# Design review: a minibinder against a Vibrio DUF4286 protein

The target was a DUF4286 domain-containing protein from Vibrio, possibly a single domain of it. Its site combined helical surfaces with a short loop, mixing hydrophobic and charged side chains.

Target sequence: MILYEVNLSISNEIADDYMAWLKPHIQAMLKFEGFIKAELYQNTEQEDDKTNIVASYYVDNEDNLQAYINEMSADMRADGIKRFGDKCVATRRILKLTNTYTSGDNSAHI

Starting 67-residue binder: SEEFREFLKLPRKYYERIRPIAEEAVEKSKNAEEAYELWRRLAKERGVRALLSRETFRELYRYLKNP

This is the structural model for those sequences.
């Protein structure tokens, strides 16, 4: 399991418009091979003029994520850049799931 | 559907490369699953990554069968 994290710093003046664009964009991302689910998080730490969102994509393996990055990510990002310019800044990281722990579970999981 | 047509427009460069291959696979296949497997093979042979999920390809199959 791969976590593809997109960290978004969104100017408050366009945040509502950005979220209206982002939600269907996430649905489009989930149409790609190996994209299992996505989650939206709002950072609880406040900044004066920014809304900080994390879009977390769960991808089944690194090869499928790398294929998306190599073949499609520029086109998918270009739409947001054309629409919002520098009023939204995105940074990305790629994390590999190593271990999962649950309350009351003895960690025997597949 | 109109939502699916908008999706196809969004990753335009990719769909322009893959659509002819998908049309061939659909034409030569009895059902969506057979078309999906053929599409993946044909795309690989022609140097194009098959980046649609199985479920998304089923949507494309239905669209190509009944445009």
């Amino acid at each position: 399991m791969i976590l593809y994290e997109v960290n978004l710093s969104i100017s408050n003046e366009i945040a509502d418009d950005y979220m209206a664009w982002l939600k269907p964009h996430i649905q489009a991302m989930l149409k790609f091979e190996g994209f299992i689910k996505a989650e939206l998080y709002q950072n609880t730490e406040q900044e004066d003029d920014k809304t900080n969102i994390v879009a977390s994509y769960y991808v089944d393996n690194e090869d499928n994520l790398q294929a998306y990055i190599n073949e499609m990510s520029a086109d998918m990002r270009a739409d947001g850049i054309k629409r919002f310019g520098d009023k939204c800044v995105a940074t990305r990281r790629i994390l590999k799931l190593t271990n999962t722990y649950t309350s009351g579970d003895n960690s025997a999981h597949i | 559907s109109e939502e699916f047509r908008e999706f196809l427009k969004l990753p335009r460069k990719y769909y322009e490369r893959i659509r002819p291959i998908a049309e061939e696979a659909v034409e030569k296949s009895k059902n969506a699953e057979e078309a999906y497997e053929l599409w993946r093979r044909l795309a690989k042979e022609r140097g194009v990554r098959a980046l649609l999920s199985r479920e998304t390809f089923r949507e494309l199959y239905r669209y190509l069968k009944n445009p």

Every structure and outcome here was computed, and nothing was measured. Each candidate was made from, and compared with, the baseline, meaning the best design up to that point.

## The binder's loop and flanking helices

The Leu51Tyr candidate's predicted affinity sank below that of the starting design. Neither could be placed reliably on the target, so no contacts explained the cost of this loop swap.

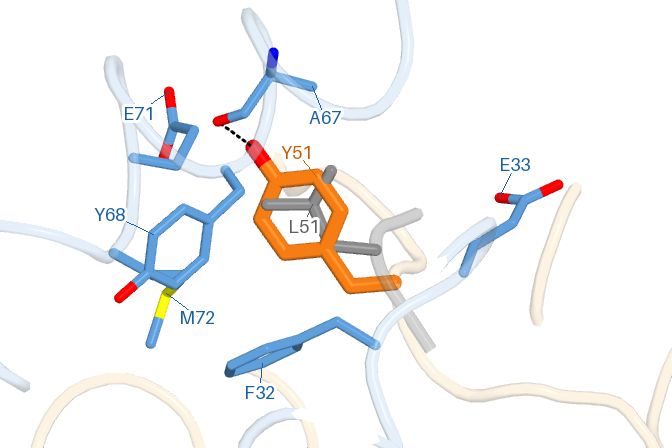
Leu51Tyr near target Phe32, Glu33, Tyr68 and Met72, with the old side chain gray, the new one orange and target residues blue. Only one of the repeated predictions is pictured each time, with dashes for its possible hydrogen bonds; some don't hold up in repeat predictions, and the text doesn't count them.

With Lys13Arg in helix 1, the binder's modelled hold stayed about the same. The swap preserved the positive charge, left the placement uncertain and was not kept.

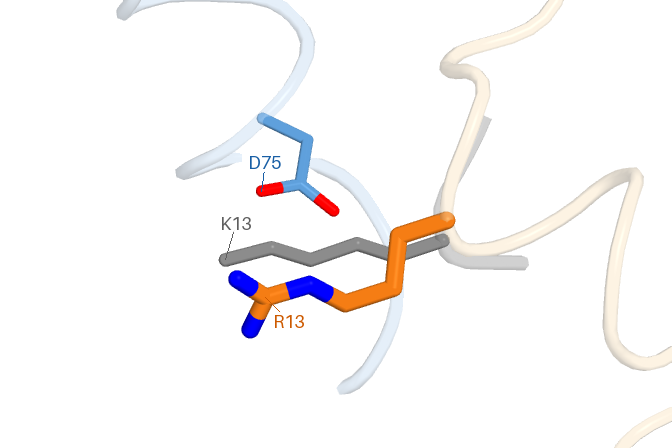
Lys13Arg beside target Asp75.

The outcome of Lys13Thr/Leu52Lys was a predicted loss of binding. It took a charge from helix 1 and put one on the loop, but without a dependable complex neither swap could be singled out.

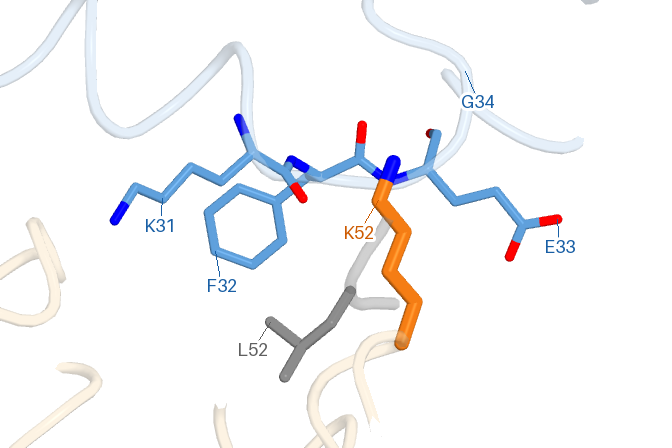
Leu52Lys near target Lys31, Phe32, Glu33 and Gly34.

Grafting Glu59Ala onto the baseline loosened its computed grip. Helix 3 lost an acidic side chain, although the still unsettled placement offered no structural reason for the result.

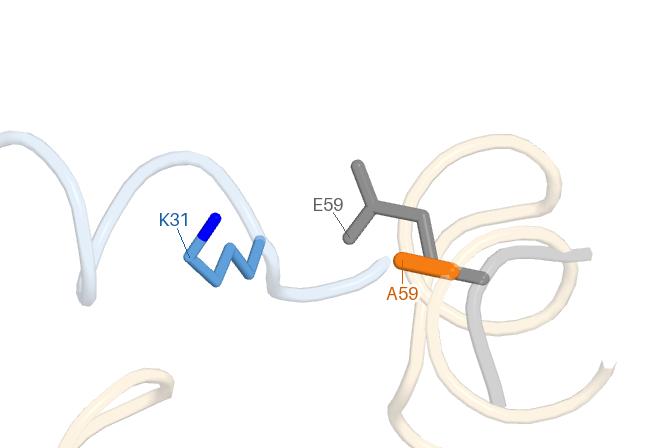
Glu59Ala beside target Lys31.

The Phe7Tyr candidate was predicted to bind less tightly than the baseline. It added a hydroxyl to a ring in helix 1, and again there were no trustworthy contacts to compare.

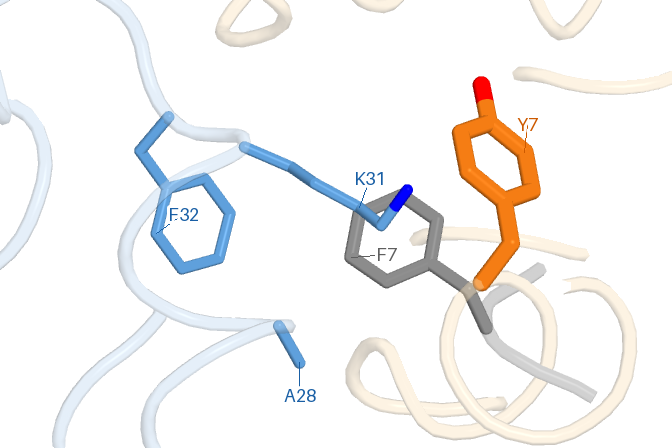
Phe7Tyr near target Ala28, Lys31 and Phe32.

Next came Pro11Ile, which greatly improved predicted binding and became the baseline. The previously ill-defined complex now took a clear shape, with Ile11 of helix 1 resting against target Phe32 and Met72. Proline lacks the backbone NH that a helix uses for hydrogen bonding, so isoleucine may have steadied the helix while also covering these hydrophobic residues.

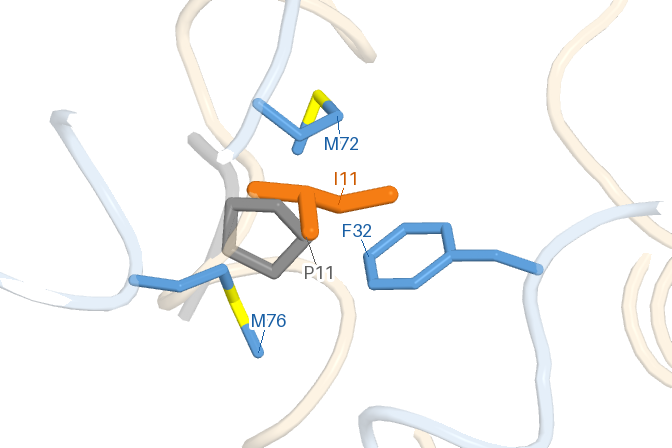
Pro11Ile near target Phe32, Met72 and Met76.

## Around target Lys31 and Glu33

The Ser53Ile candidate's predicted affinity fell far below the baseline. In the binder's loop, Ser53 had hydrogen-bonded to the backbone of target Lys31 through its own backbone and its hydroxyl. Isoleucine kept the backbone bond and lay against that lysine, but had no hydroxyl to offer. Binder Thr56 also lost its bond to the same backbone. New contacts between binder Lys13 and target Asp75 apparently could not make up for the weakened network.

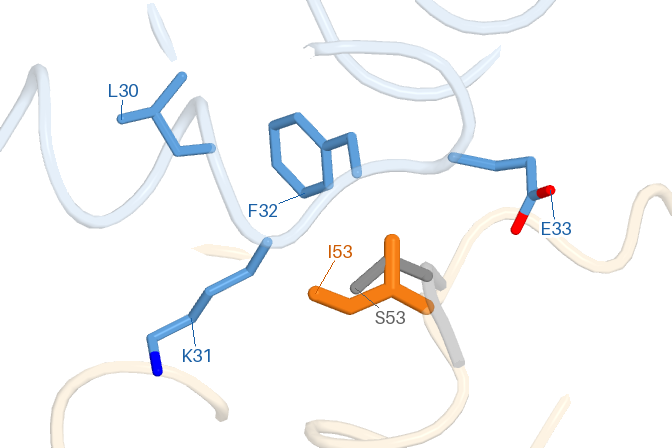
Ser53Ile near target Leu30, Lys31, Phe32 and Glu33.

With Arg40His present, the modelled hold loosened. Old and new side chains at this helix 2 position only grazed target Glu33, so the contacts explained little. Mostly neutral histidine may have given up a longer-range attraction to that acid.

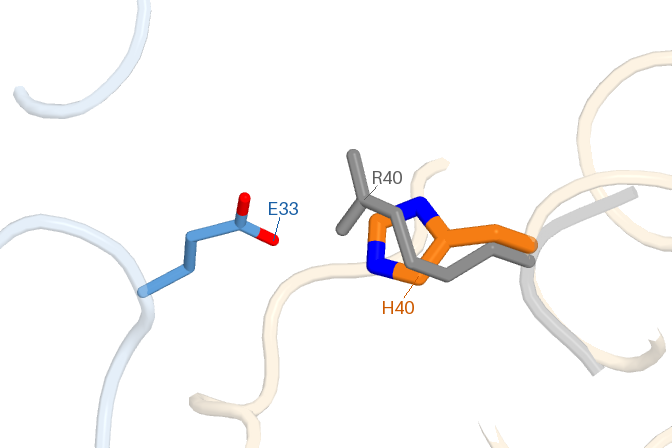
Arg40His beside target Glu33.

## Helix 1 and the loop across the site

The outcome of Phe7Ile/Lys13Arg was a large loss of predicted binding. Binder Phe7 had covered target Ala28, Lys31 and Phe32, whereas isoleucine no longer reached Phe32. Arg13 retained the lysine's salt bridge to target Asp75 and added packing there, while binder Arg49 lost its hydrogen bond to target Asn64. The missing aromatic contact was a plausible cause, though Phe7Ile was never tested alone.

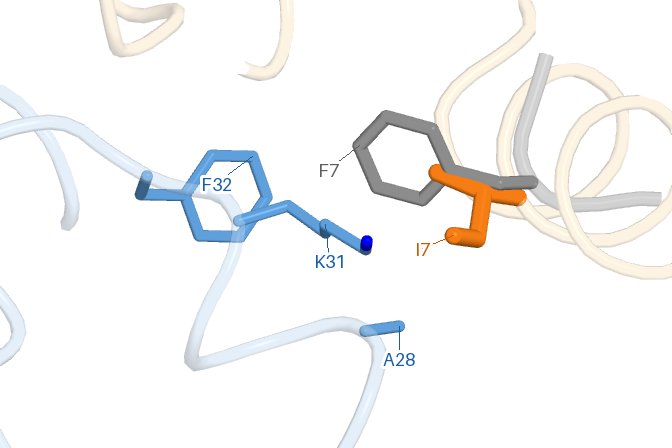
Phe7Ile near target Ala28, Lys31 and Phe32.

Grafting Leu10Lys/Thr56Asp onto the baseline severely loosened its computed grip. Binder Leu10 had sat against target Met76 and Asp79, and binder Thr56 had touched target Lys31 and bonded to its backbone. Afterwards the binder had no reliable placement. Either a charge beside methionine or the loss of threonine's hydrogen-bond donor could have contributed.

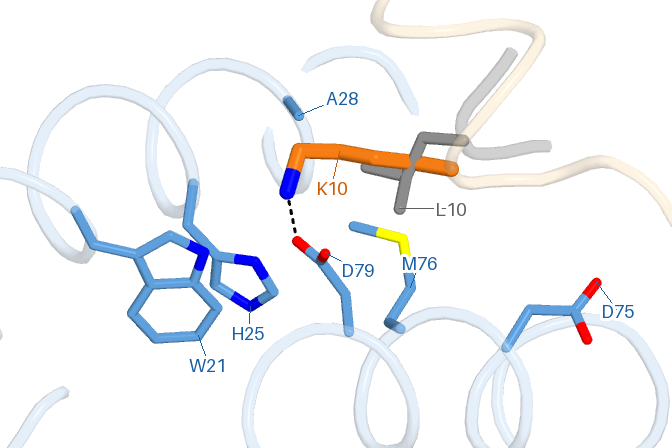
Leu10Lys near target Trp21, His25, Met76 and Asp79.

The Leu10Ile/Ser53Tyr candidate was predicted to bind far less tightly. Ile10 still met target Met76 and Asp79, but Tyr53 kept only the backbone pairing with target Lys31. Binder Lys13 and Arg49 also lost their bonds to target Asp75 and Asn64, respectively. As with Ser53Ile, the serine's side-chain bond was gone, although the swap at position 10 may have shared the blame.

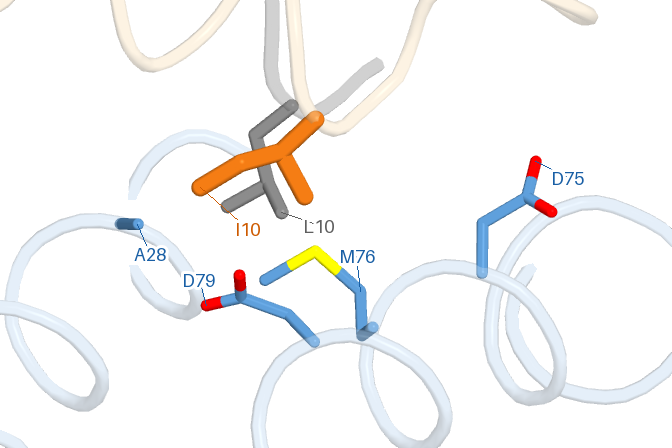
Leu10Ile near target Ala28, Asp75, Met76 and Asp79.

Then came Leu52Phe, which worsened predicted binding. Both residues merely brushed target Lys31 and Glu33, so the larger ring gained nothing locally. The salt bridge from binder Lys13 to target Asp75 disappeared, perhaps because the binder shifted.

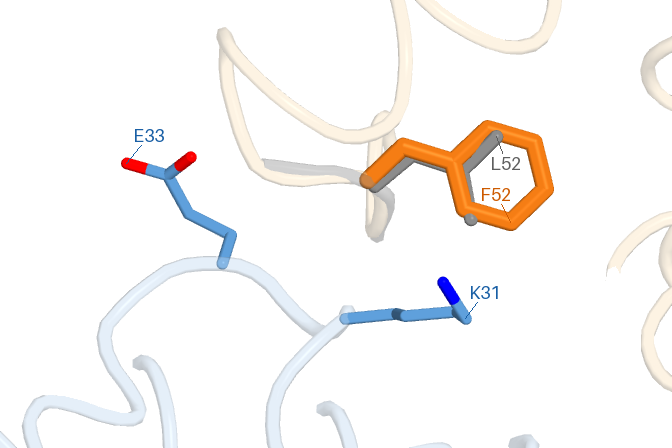
Leu52Phe near target Lys31 and Glu33.

The Lys13Arg/Trp39Phe candidate's predicted affinity rose above the baseline, and both swaps were carried forward. Arg13 formed a salt bridge with target Asp75, as lysine had, and position 39 in helix 2 made no lasting target contact before or after. Binder Leu52, however, now settled against target Phe32. A smaller ring at 39 might have let the binder repack and reseat its loop, but neither swap was tested alone on this baseline, so the gain belonged to the pair.

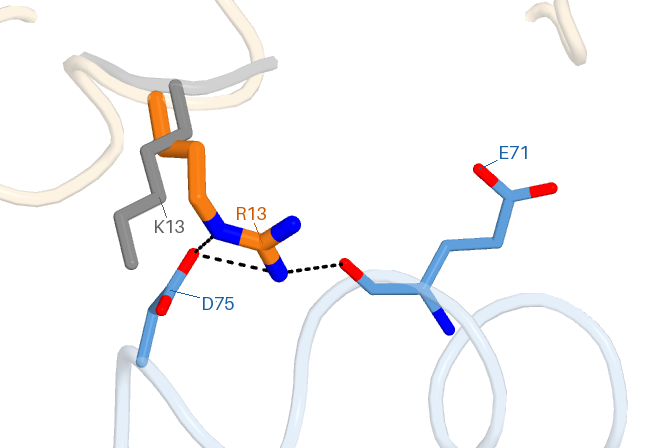
Lys13Arg near target Glu71 and Asp75.

## The target surface from Asp63 to Met72

With Glu16Lys/Arg49Pro present, the modelled hold was about unchanged, and the pair was not kept. Binder position 16 had no persistent target contact in either form. In the loop, Arg49 had made a salt bridge to target Asp63, a hydrogen bond to Asn64 and contact with Ala67. Proline met target Glu71 instead, and binder Leu52 left target Phe32. The arginine's contacts thus seemed dispensable, unless a stiffer loop or the charge reversal at 16 offset their loss.

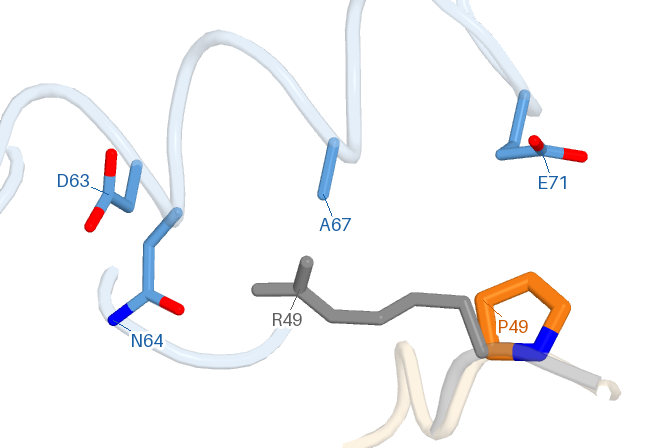
Arg49Pro near target Asp63, Asn64, Ala67 and Glu71.

The outcome of Leu51Arg was a large predicted loss of binding. Leucine had paired its backbone with target Glu33 and nestled among Ala67, Glu71 and Met72. Arginine kept the pairing and the Ala67 contact, but traded the rest for a salt bridge to target Glu33 and a hydrogen bond to Asn64. Binder Arg13 and Arg40 gained contacts, while binder Ile11 parted from target Met72 and binder Arg49 from target Asn64. The new polar bonds seemed a poor exchange for hydrophobic cover of the methionine.

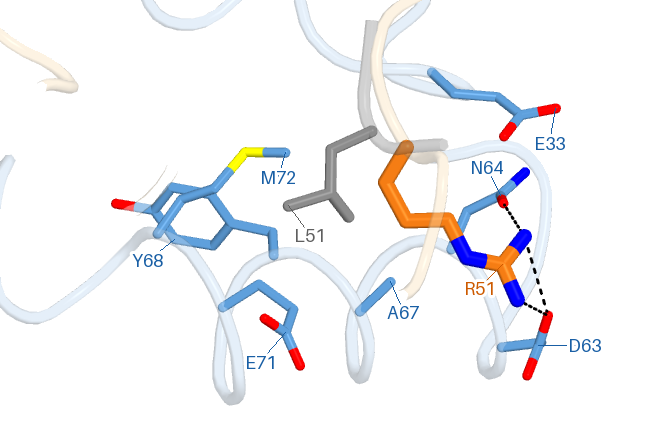
Leu51Arg near target Glu33, Asn64, Ala67, Glu71 and Met72.

## Around target Lys31 and Phe32

Grafting Ile11Leu onto the baseline sharply loosened its computed grip. Both isomers contacted target Phe32 and Met72, and only the bond from binder Arg49 to target Asn64 was lost, which hardly explained so large a drop. Isoleucine's branching close to the backbone may have fitted this patch more precisely.

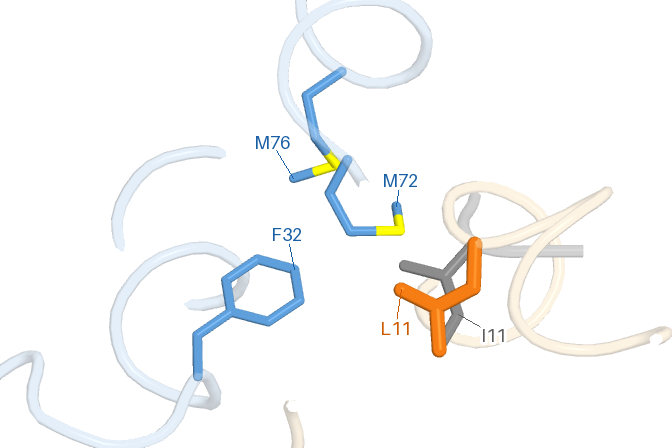
Ile11Leu near target Phe32, Met72 and Met76.

The Thr56Tyr candidate was predicted to bind far less tightly. Tyrosine in helix 3 still leaned on target Lys31 but lost threonine's bond to its backbone. Binder Glu59 lost its salt bridge to that lysine, and binder Leu52 left target Phe32. The bulky ring probably disrupted a close fit, outweighing new contacts from binder Arg13 and Arg40 to target Asp75 and Glu33.

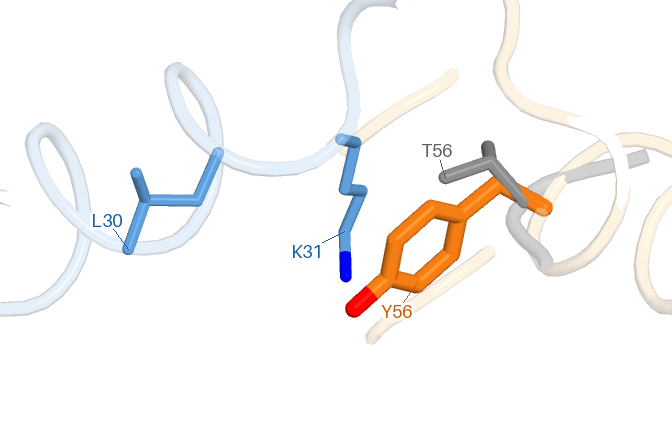
Thr56Tyr near target Leu30 and Lys31.

Next came Leu52Met, which worsened predicted binding. Leucine had rested on target Phe32, whereas methionine only skimmed target Lys31 and Glu33. A compact, branched side chain appeared to suit this spot better than a flexible one or the ring tried earlier.

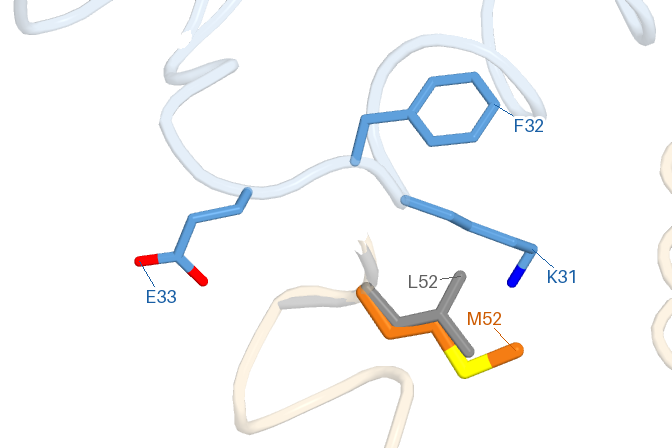
Leu52Met near target Lys31, Phe32 and Glu33.

## The whole interface

The best design overall carried Pro11Ile/Lys13Arg/Trp39Phe. It had a confidently modelled interface and was predicted to bind far better than the start.

Final sequence: SEEFREFLKLIRRYYERIRPIAEEAVEKSKNAEEAYELFRRLAKERGVRALLSRETFRELYRYLKNP

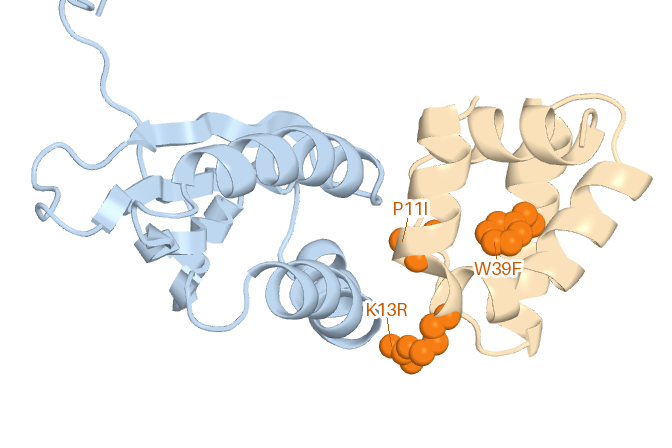
The final complex, with the target pale blue, the binder pale orange and the side chains that differ from the start as orange spheres.

The predictions favored closely fitted hydrophobic cover of target Phe32, Met72 and Met76. On the binder, that meant isoleucine at 11 and leucines at 51 and 52, supported by Phe7, Leu10 and the untested Tyr14. They also favored loop backbone pairing with target Lys31 and Glu33, with small hydroxyl side chains at binder positions 53 and 56 bonding to the Lys31 backbone.

Around this core, binder Arg13, Arg17 and Glu59 complemented the charges of target Asp75, Glu71 and Lys31, although Arg17 was never varied. Binder Arg13 was favored together with Phe39, and Arg49 looked replaceable in the one pair tried. The predictions argued against proline or leucine at 11, bulk at 53 or 56, and trading the hydrophobic fit at 51 for extra polar bonds.